Binder design against a core-binding domain protein

The target is a core-binding (CB) domain-containing protein from unclassified Gammaproteobacteria.

Target sequence: MQQTEAAICEGRHFKTVESRKHTLQETIDRYLKFVLPSKKPNSQKDQSKQLKWWERSIGYLSLADVTPAIIAEQRDKLSQGKTPKGNDRTPATVNRYLAILSHLFTLSVKEWGWAYENPVLKVTRLL

Starting minibinder: SLPSPEEEERIAKYIEVKFGLKDVKFPQSEKDIPSIPSRDLIIGKAFKDDKTDIPYHVMEDKNGKLYAFPFKLYNYYKSLQ

Predicted structure:
């Protein structure tokens, strides 16, 4: 028993799952190319900015590694940071960044088969 | 863009300490990528090197051989798939 567990830990092979085959950067690129163009021009502008922020911050992660804890950390960084004009971000603005990420994961689960669940749903919104 | 031998040693040590993974190979150039059995590689671990701000992917082939790809080289590898 102990030998099998130690061998698994020491000789561990990565399990093949779909969410480990795609990075968040790849998923955002797909969204920008195929989903965003069907939206209204103002939404395209705002959501492109929001998605590029996610891509710069955590785009290197595989979808499997985009956990609720990591998303909450980024939510807090957004909340504490300033806009390009130097203003504080409102809770409503931070929640819009979470909403677009959530929609991306919903598509990844339901339409693309790249993710197994939407981790953004486990992240508390700001009030 | 590619890590120096000193950076490879430092990154390999970080991977061993952080993830318990040993004997990680570093592809030296884009030409090394076609020689790696690509269909069996999966993304295992991802992290960012605090000193260089370069993200890395540790990947495994079907035989358990481990490779560390800087993110730009990983993107090139993916473009071949």
């Amino acid at each position: 028993m102990q030998q099998t567990e130690a061998a698994i830990c020491e000789g561990r092979h990565f399990k093949t799952v779909e969410s480990r085959k795609h990075t968040l950067q790849e998923t955002i690129d797909r969204y920008l190319k195929f989903v965003l163009p069907s939206k209204k021009p103002n939404s395209q502008k705002d959501q492109s900015k929001q998605l590029k922020w996610w891509e710069r911050s955590i785009g290197y992660l595989s979808l499997a590694d985009v956990t609720p804890a990591i998303i909450a950390e980024q939510r807090d960084k957004l909340s504490q940071g300033k806009t390009p004009k130097g203003n504080d971000r409102t809770p409503a603005t931070v929640n819009r960044y979470l909403a677009i990420l959530s929609h991306l994961f919903t598509l990844s689960v339901k339409e693309w088969g790249w993710a197994y669940e939407n981790p953004v749903l486990k992240v508390t919104r700001l009030l | 863009s590619l890590p120096s031998p000193e950076e490879e040693e430092r990154i390999a040590k970080y991977i061993e300490v952080k993830f318990g993974l040993k004997d990680v190979k570093f592809p030296q150039s884009e030409k090394d990528i076609p020689s790696i059995p690509s269909r069996d590689l999966i993304i295992g671990k991802a992290f960012k090197d605090d000193k260089t701000d370069i993200p890395y992917h540790v990947m495994e082939d079907k035989n358990g051989k481990l490779y560390a790809f800087p993110f730009k080289l990983y993107n090139y590898y993916k473009s071949l798939q």

Every structure and every effect on binding here is computed, a model's judgment of the interface rather than a measurement.

Step 1. F71→L in the starting binder, the initial reference, is predicted to be harmful. F71, in helix 3, rests against target Q25 and Y60, whereas the leucine variant cannot be placed reliably. The smaller, nonaromatic side chain may cover this surface less well.

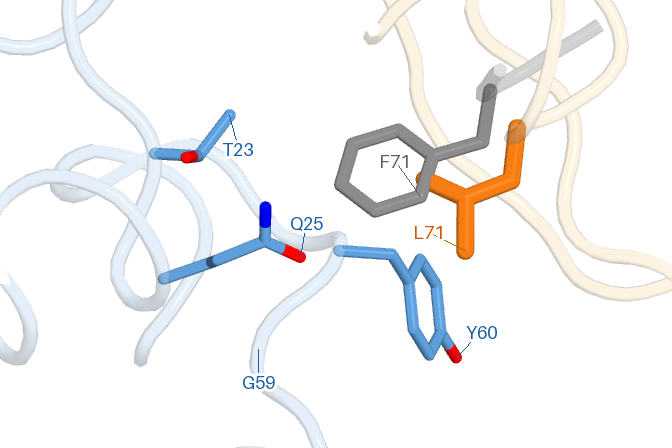
F71→L near target T23, Q25, G59 and Y60, with the old side chain gray, the new one orange and target residues blue. Throughout, dashed lines are the polar contacts of just the one model drawn; the text follows the consensus of the predictions, so the two can differ.

Step 2. With I43→F, predicted affinity is essentially unchanged. Either residue at this strand 1 position lies against target R20 and K21, whose long aliphatic stems presumably suit both hydrophobic shapes. The reference keeps isoleucine.

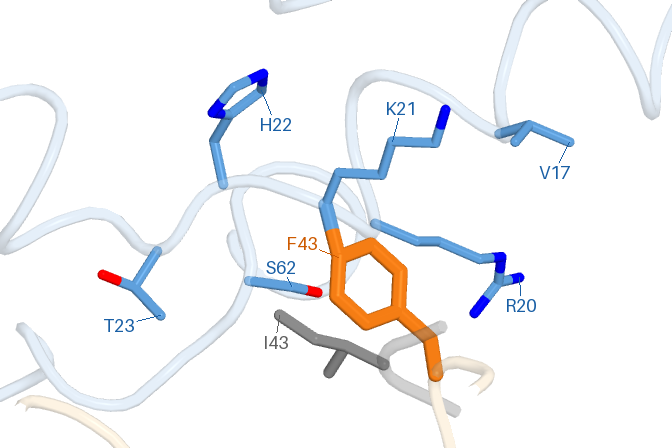
I43→F beside target R20, K21 and their neighbors.

Step 3. A46→G/N75→H is inferior by the score. In the reference, A46 of strand 1 meets target Y60, and N75 of helix 3 grazes target Q25. The variant has no dependable binding mode, and neither substitution can be blamed individually.

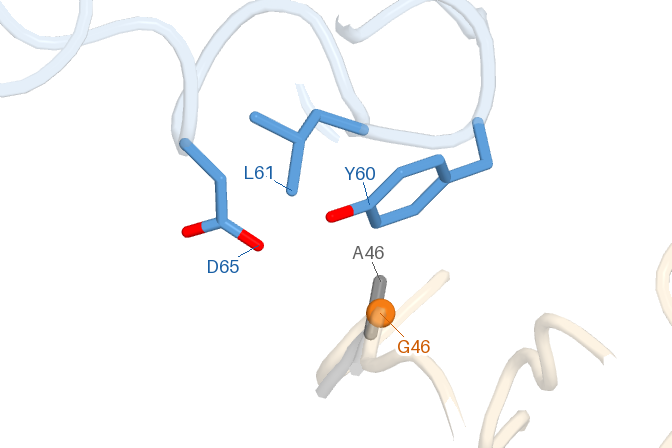
A46→G near target Y60, L61 and D65.

Step 4. The modelled interface deteriorates with A46→I/V58→T, leaving the binder's placement uncertain. Isoleucine may crowd target Y60 where alanine fitted. V58, in strand 2, has no lasting target contact, but a polar replacement could disturb the binder's own packing.

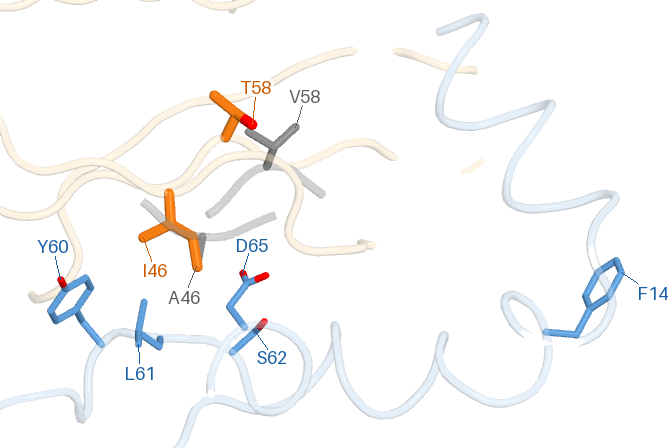
A46→I/V58→T with target Y60, L61, S62 and D65.

Step 5. I33→V/A46→G/H57→Y/N75→T is more likely to bind, by the model, and becomes the reference. In strand 2, H57 donated or accepted a hydrogen bond at the target Y60 backbone; Y57 instead leans on target T23. G46 only brushes target Y60 and L61, T75 still grazes Q25, and position 33 stays off the interface. The binder shifts: its K45 pairs with target D65, its F71 reaches T23 and G59, and its K78 releases the K21 backbone. No single substitution earns the credit, though A46→G, also present in step 3, is evidently acceptable in this company.

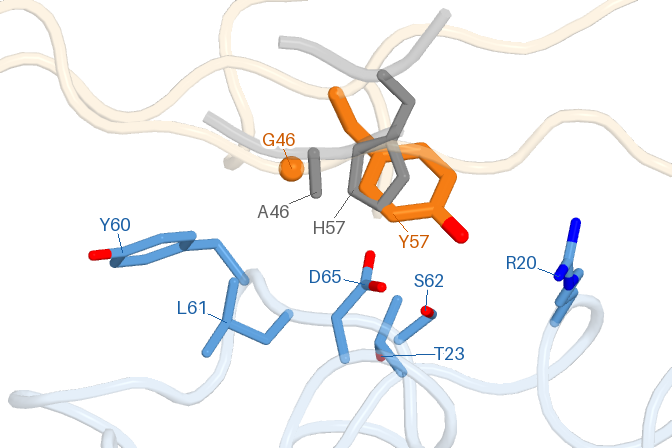
H57→Y and A46→G with target T23, Y60, L61 and nearby residues.

Step 6. Predicted affinity increases with G44→A/F71→Y, and both are carried forward. F71 lay against target T23, Q25, G59 and Y60; tyrosine keeps the ring and adds a hydroxyl, and Y71 hydrogen-bonds to Q25. Position 44 touches the target only lightly before and after. As the binder repositions, its Y74 gains packing and a hydrogen bond with target E26. These polar contacts plausibly explain the gain, although the two substitutions are not separated.

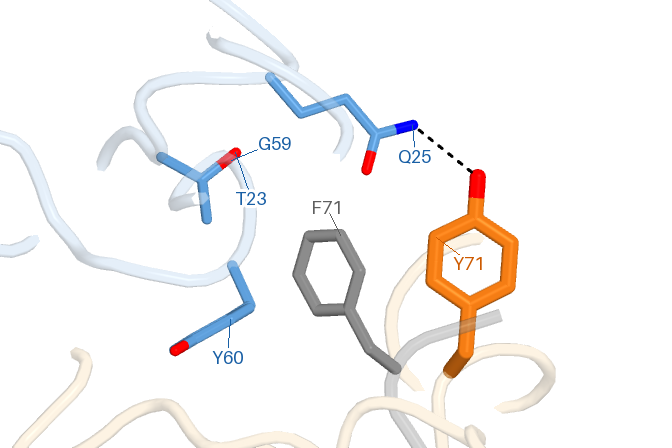
F71→Y among target T23, Q25, G59 and Y60.

Step 7. F47→R/Y71→W is predicted to be very harmful, and no credible complex emerges. Tryptophan is bulkier and lacks the hydroxyl that tyrosine offers target Q25. Arginine also puts a charge in strand 1, where F47 skimmed target Y60 and may have supported the fold.

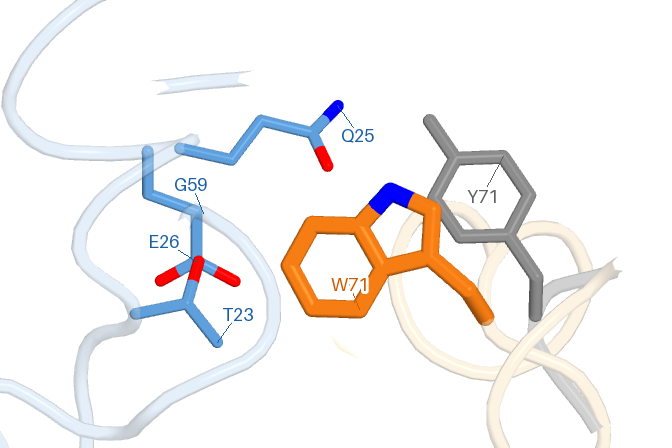
Y71→W laid onto the reference pose, near target T23, Q25, E26 and G59.

Step 8. The model finds I43→G/G46→I far less likely to bind and cannot settle its position. Binder I43 packs against target R20 and S62 and shares a main-chain hydrogen bond with R20. Glycine removes the packing side chain and may loosen the strand, while isoleucine at 46 could crowd target Y60 and L61.

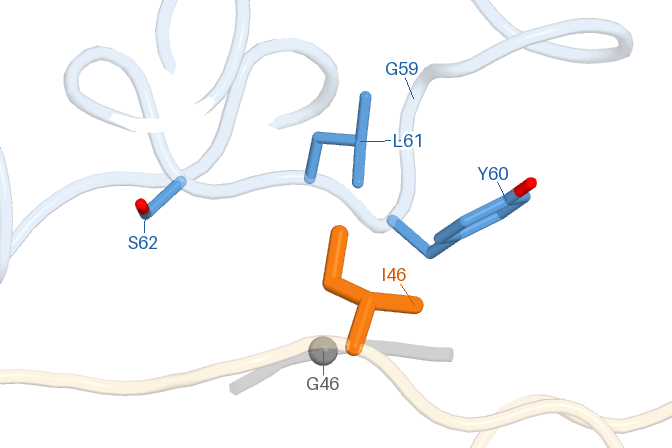
G46→I laid onto the reference pose, beside target G59, Y60, L61 and S62.

Step 9. Predicted affinity decreases sharply with I43→N/K45→S, and the docking becomes unreliable. Asparagine is probably a poor substitute for isoleucine against the stem of target R20. Serine removes a positive charge near target D65, though binder K45 by now makes only marginal contact there.

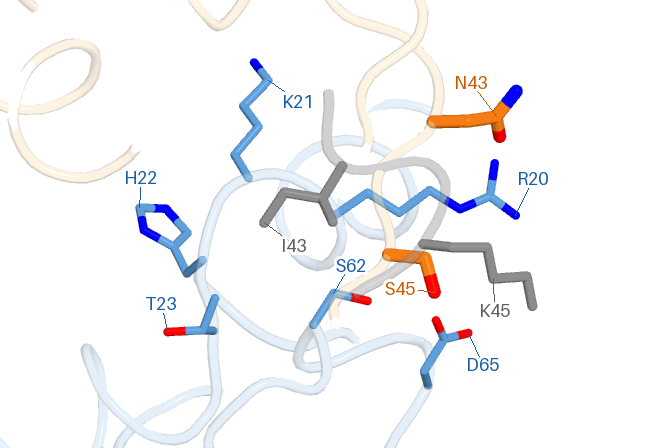
I43→N/K45→S laid onto the reference pose, with target R20, S62, D65 and neighbors.

Step 10. K65→N is greatly inferior by the score, with no well-defined complex. Binder K65, in strand 3, makes no consistent contact with the target, so the contacts do not explain this result.

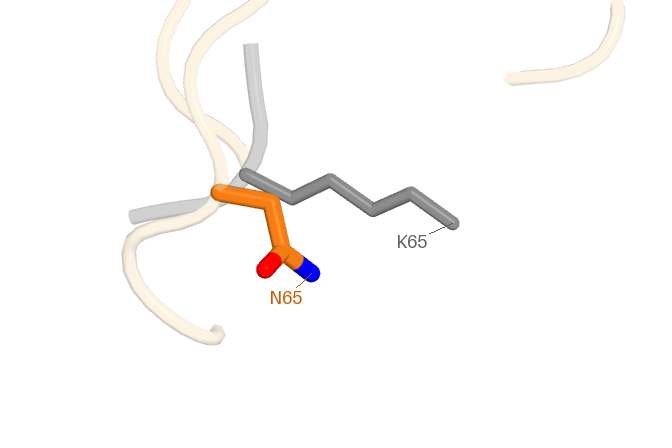
K65→N, with no target residue close enough to be drawn.

Step 11. With I42→D/K48→E, the modelled interface deteriorates severely and no trustworthy arrangement remains. Binder I42 lay along target R20 and K21, while K48 rested on Y60 and hydrogen-bonded to the R56 backbone. Aspartate might seem suited to the two basic residues, but it sacrifices nonpolar surface, and glutamate cannot donate lysine's hydrogen bond. Either could be responsible.

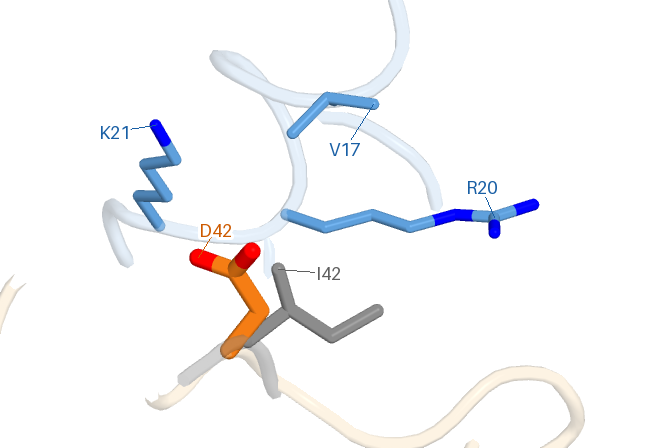
I42→D laid onto the reference pose, near target V17, R20 and K21.

Step 12. P55→K/Y74→W greatly lowers predicted affinity, and the model loses confidence in the placement. Binder Y74, in helix 3, sits against target T23 and E26 and hydrogen-bonds to E26, a geometry tryptophan may not reproduce. P55 hardly contacts target Y60, but replacing it could alter strand 2.

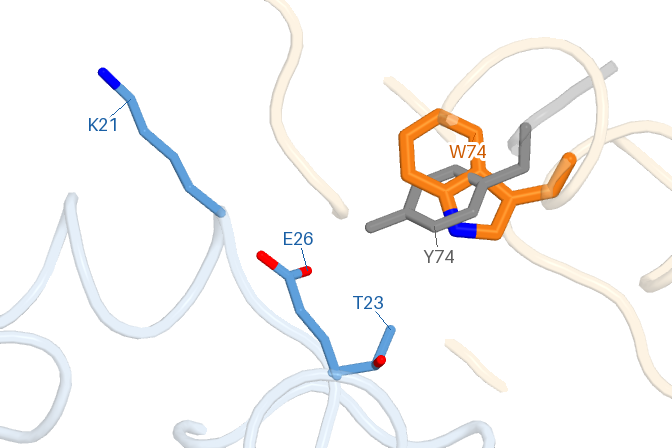
Y74→W beside target K21, T23 and E26.

Step 13. By the model, I43→P/G46→A is much less likely to bind. No convincing complex forms. Proline lacks the backbone NH and distorts strands, so it probably disrupts the main-chain pairing of binder residue 43 with target R20. Restoring alanine near target Y60 cannot be judged separately.

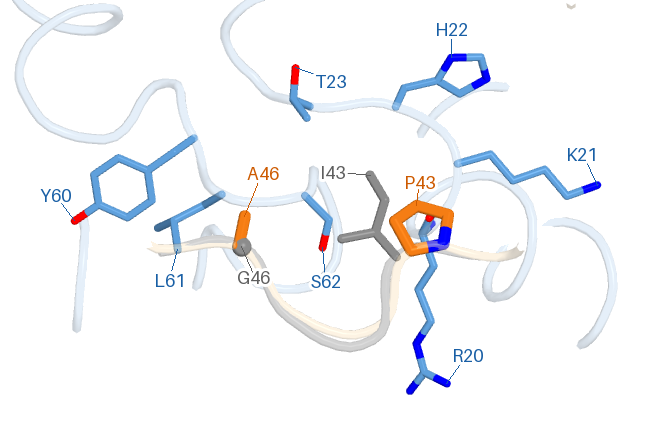
I43→P/G46→A laid onto the reference pose, with target R20, Y60, L61 and neighbors.

Step 14. K78→N is predicted to be helpful and enters the reference. In helix 3, K78 had regained its hydrogen bond to the target K21 backbone and formed a salt bridge with E26; the shorter asparagine makes only a hydrogen bond to E26. The binder moves, however, and its I43 and A44 gain backbone hydrogen bonds to target R20. The benefit may lie in this better seating of strand 1.

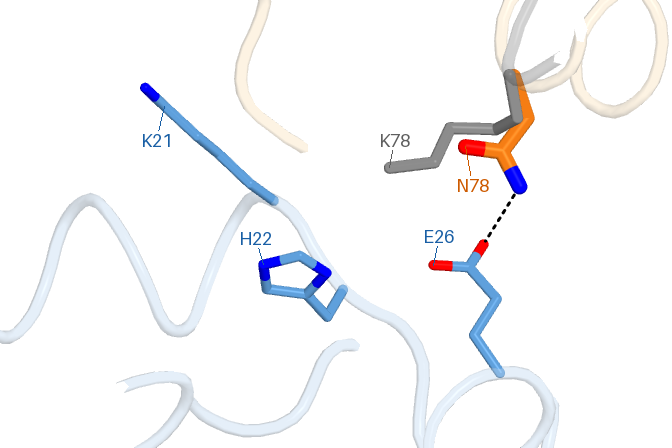
K78→N near target K21, H22 and E26.

Step 15. The modelled interface improves with P34→E/N78→K, which becomes the reference. Lysine trades asparagine's hydrogen bond for packing and a salt bridge with target E26 and a bond to the K21 backbone, while strand 1 keeps its new bonds to R20. This design differs from that of step 6 only by P34→E, which suggests that the glutamate contributes. It lies in helix 2 without touching the target consistently, so any effect is probably indirect.

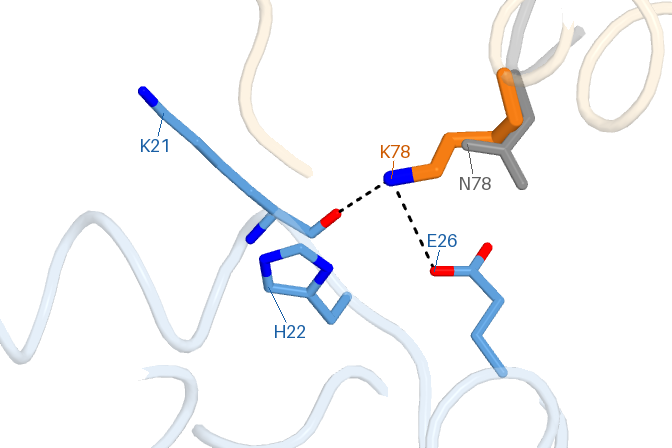
N78→K near target K21, H22 and E26.

Step 16. I43→T/A44→S/K48→M/K78→L is far inferior by the score. T43 and S44 lose the backbone bonds to target R20, and T43 moves to T23. M48 still lies on target Y60, while L78 touches Q25 and E26 but cannot form a salt bridge. In the displaced binder, Y71 bonds to target E55 instead of Q25, Y74 bonds to T23, D40 loses its salt bridge with K21, and I42 leaves R20. The new contacts apparently fail to compensate.

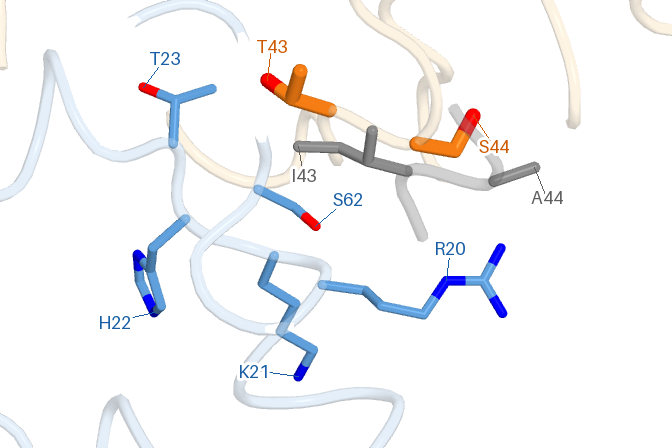
I43→T/A44→S with target R20, K21, H22, T23 and S62.

Step 17. Predicted affinity decreases steeply for D40→N/Y57→N/Y71→T/K78→R, which has no reliable docking. The binder gives up the loop charge that paired with target K21, the ring against T23 and Y60, and the tyrosine that reached Q25. Arginine preserves the charge facing target E26, but its effect is hidden among these losses.

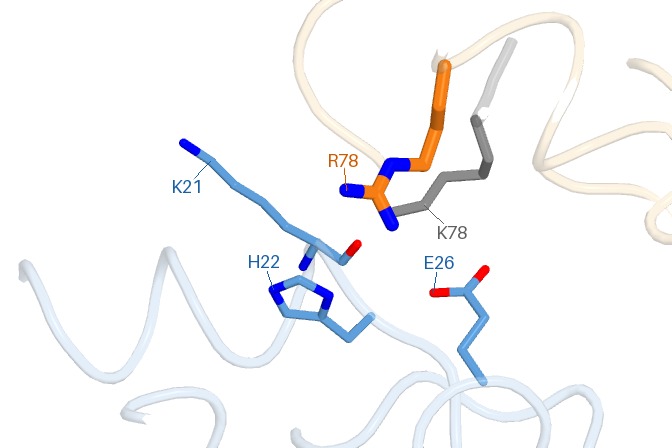
K78→R laid onto the reference pose, near target K21, H22 and E26.

Step 18. V33→I/Y57→H is predicted to be harmless but brings no gain, so the reference stands. Histidine keeps the contact with target T23 and exchanges packing on Y60 for a hydrogen bond to its backbone. Position 33 remains off the interface. Either ring seems adequate at 57, which hints that these two positions were not the main source of the gain in step 5.

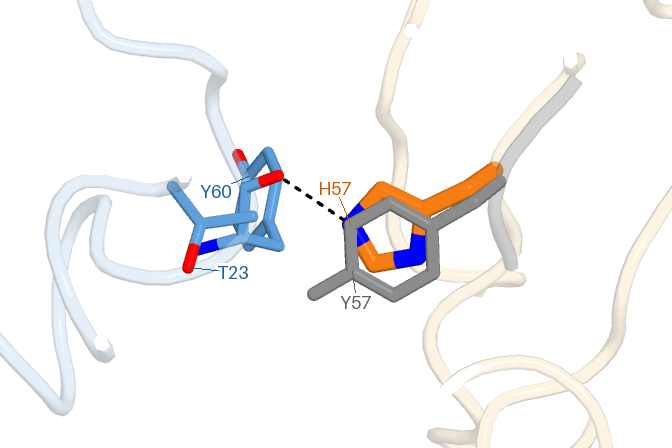
Y57→H beside target T23 and Y60.

Step 19. L41→N/K78→I makes binding much less likely, by the model, and leaves the complex ill-defined. Isoleucine can offer neither the salt bridge to target E26 nor the hydrogen bond to the K21 backbone. Binder L41 only grazes K21, but asparagine could also unsettle its loop.

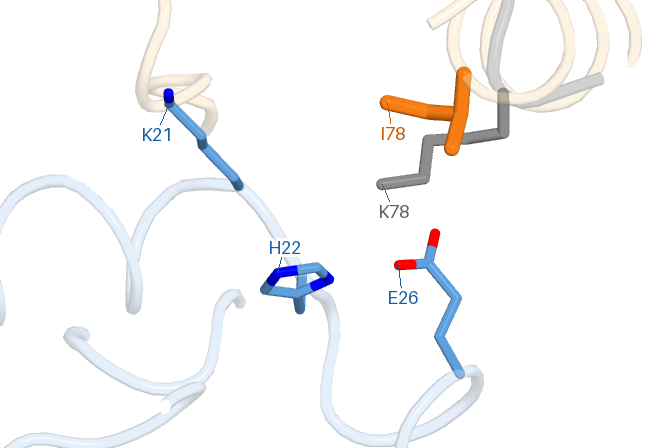
K78→I laid onto the reference pose, near target K21, H22 and E26.

The best design is the reference from step 15, carrying I33→V/P34→E/G44→A/A46→G/H57→Y/F71→Y/N75→T. It is far superior to the start by the score, and its interface is predicted with confidence.

Final sequence: SLPSPEEEERIAKYIEVKFGLKDVKFPQSEKDVESIPSRDLIIAKGFKDDKTDIPYYVMEDKNGKLYAFPYKLYTYYKSLQ

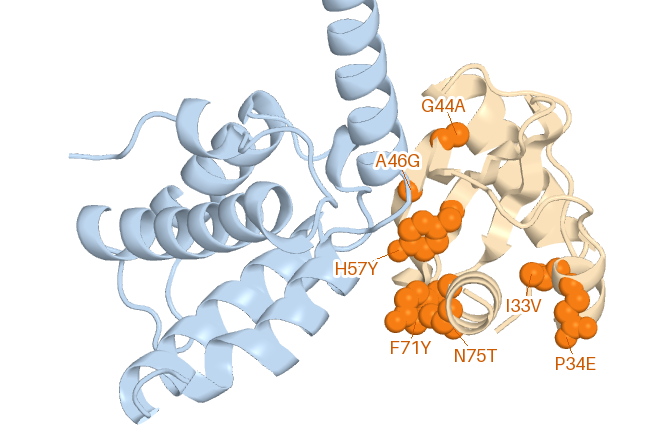
The final complex, with the target pale blue, the binder pale orange and side chains that differ from the start as orange spheres.

Against target R20 and K21, the predictions favor an intact binder strand: hydrophobic residues at 42 and 43, backbone hydrogen bonds from 43 and 44, and an acidic D40 nearby. Near target Y60 and T23, they favor a small residue at 46, a long side chain such as lysine at 48, and tyrosine or histidine at 57. Along helix 3, they favor tyrosines at 71 and 74 that hydrogen-bond to target Q25 and E26, and a donor for E26 at 78, either lysine or asparagine. Away from the interface, E34 and K65 appear worth keeping.

The predictions disfavor leucine at 71 and asparagine at 65. With less certainty, because these substitutions came in combinations, they also argue against glycine, proline or polar residues at 43, acids at 42 and 48, isoleucine at 46, tryptophan at 71 or 74, and purely hydrophobic side chains at 78.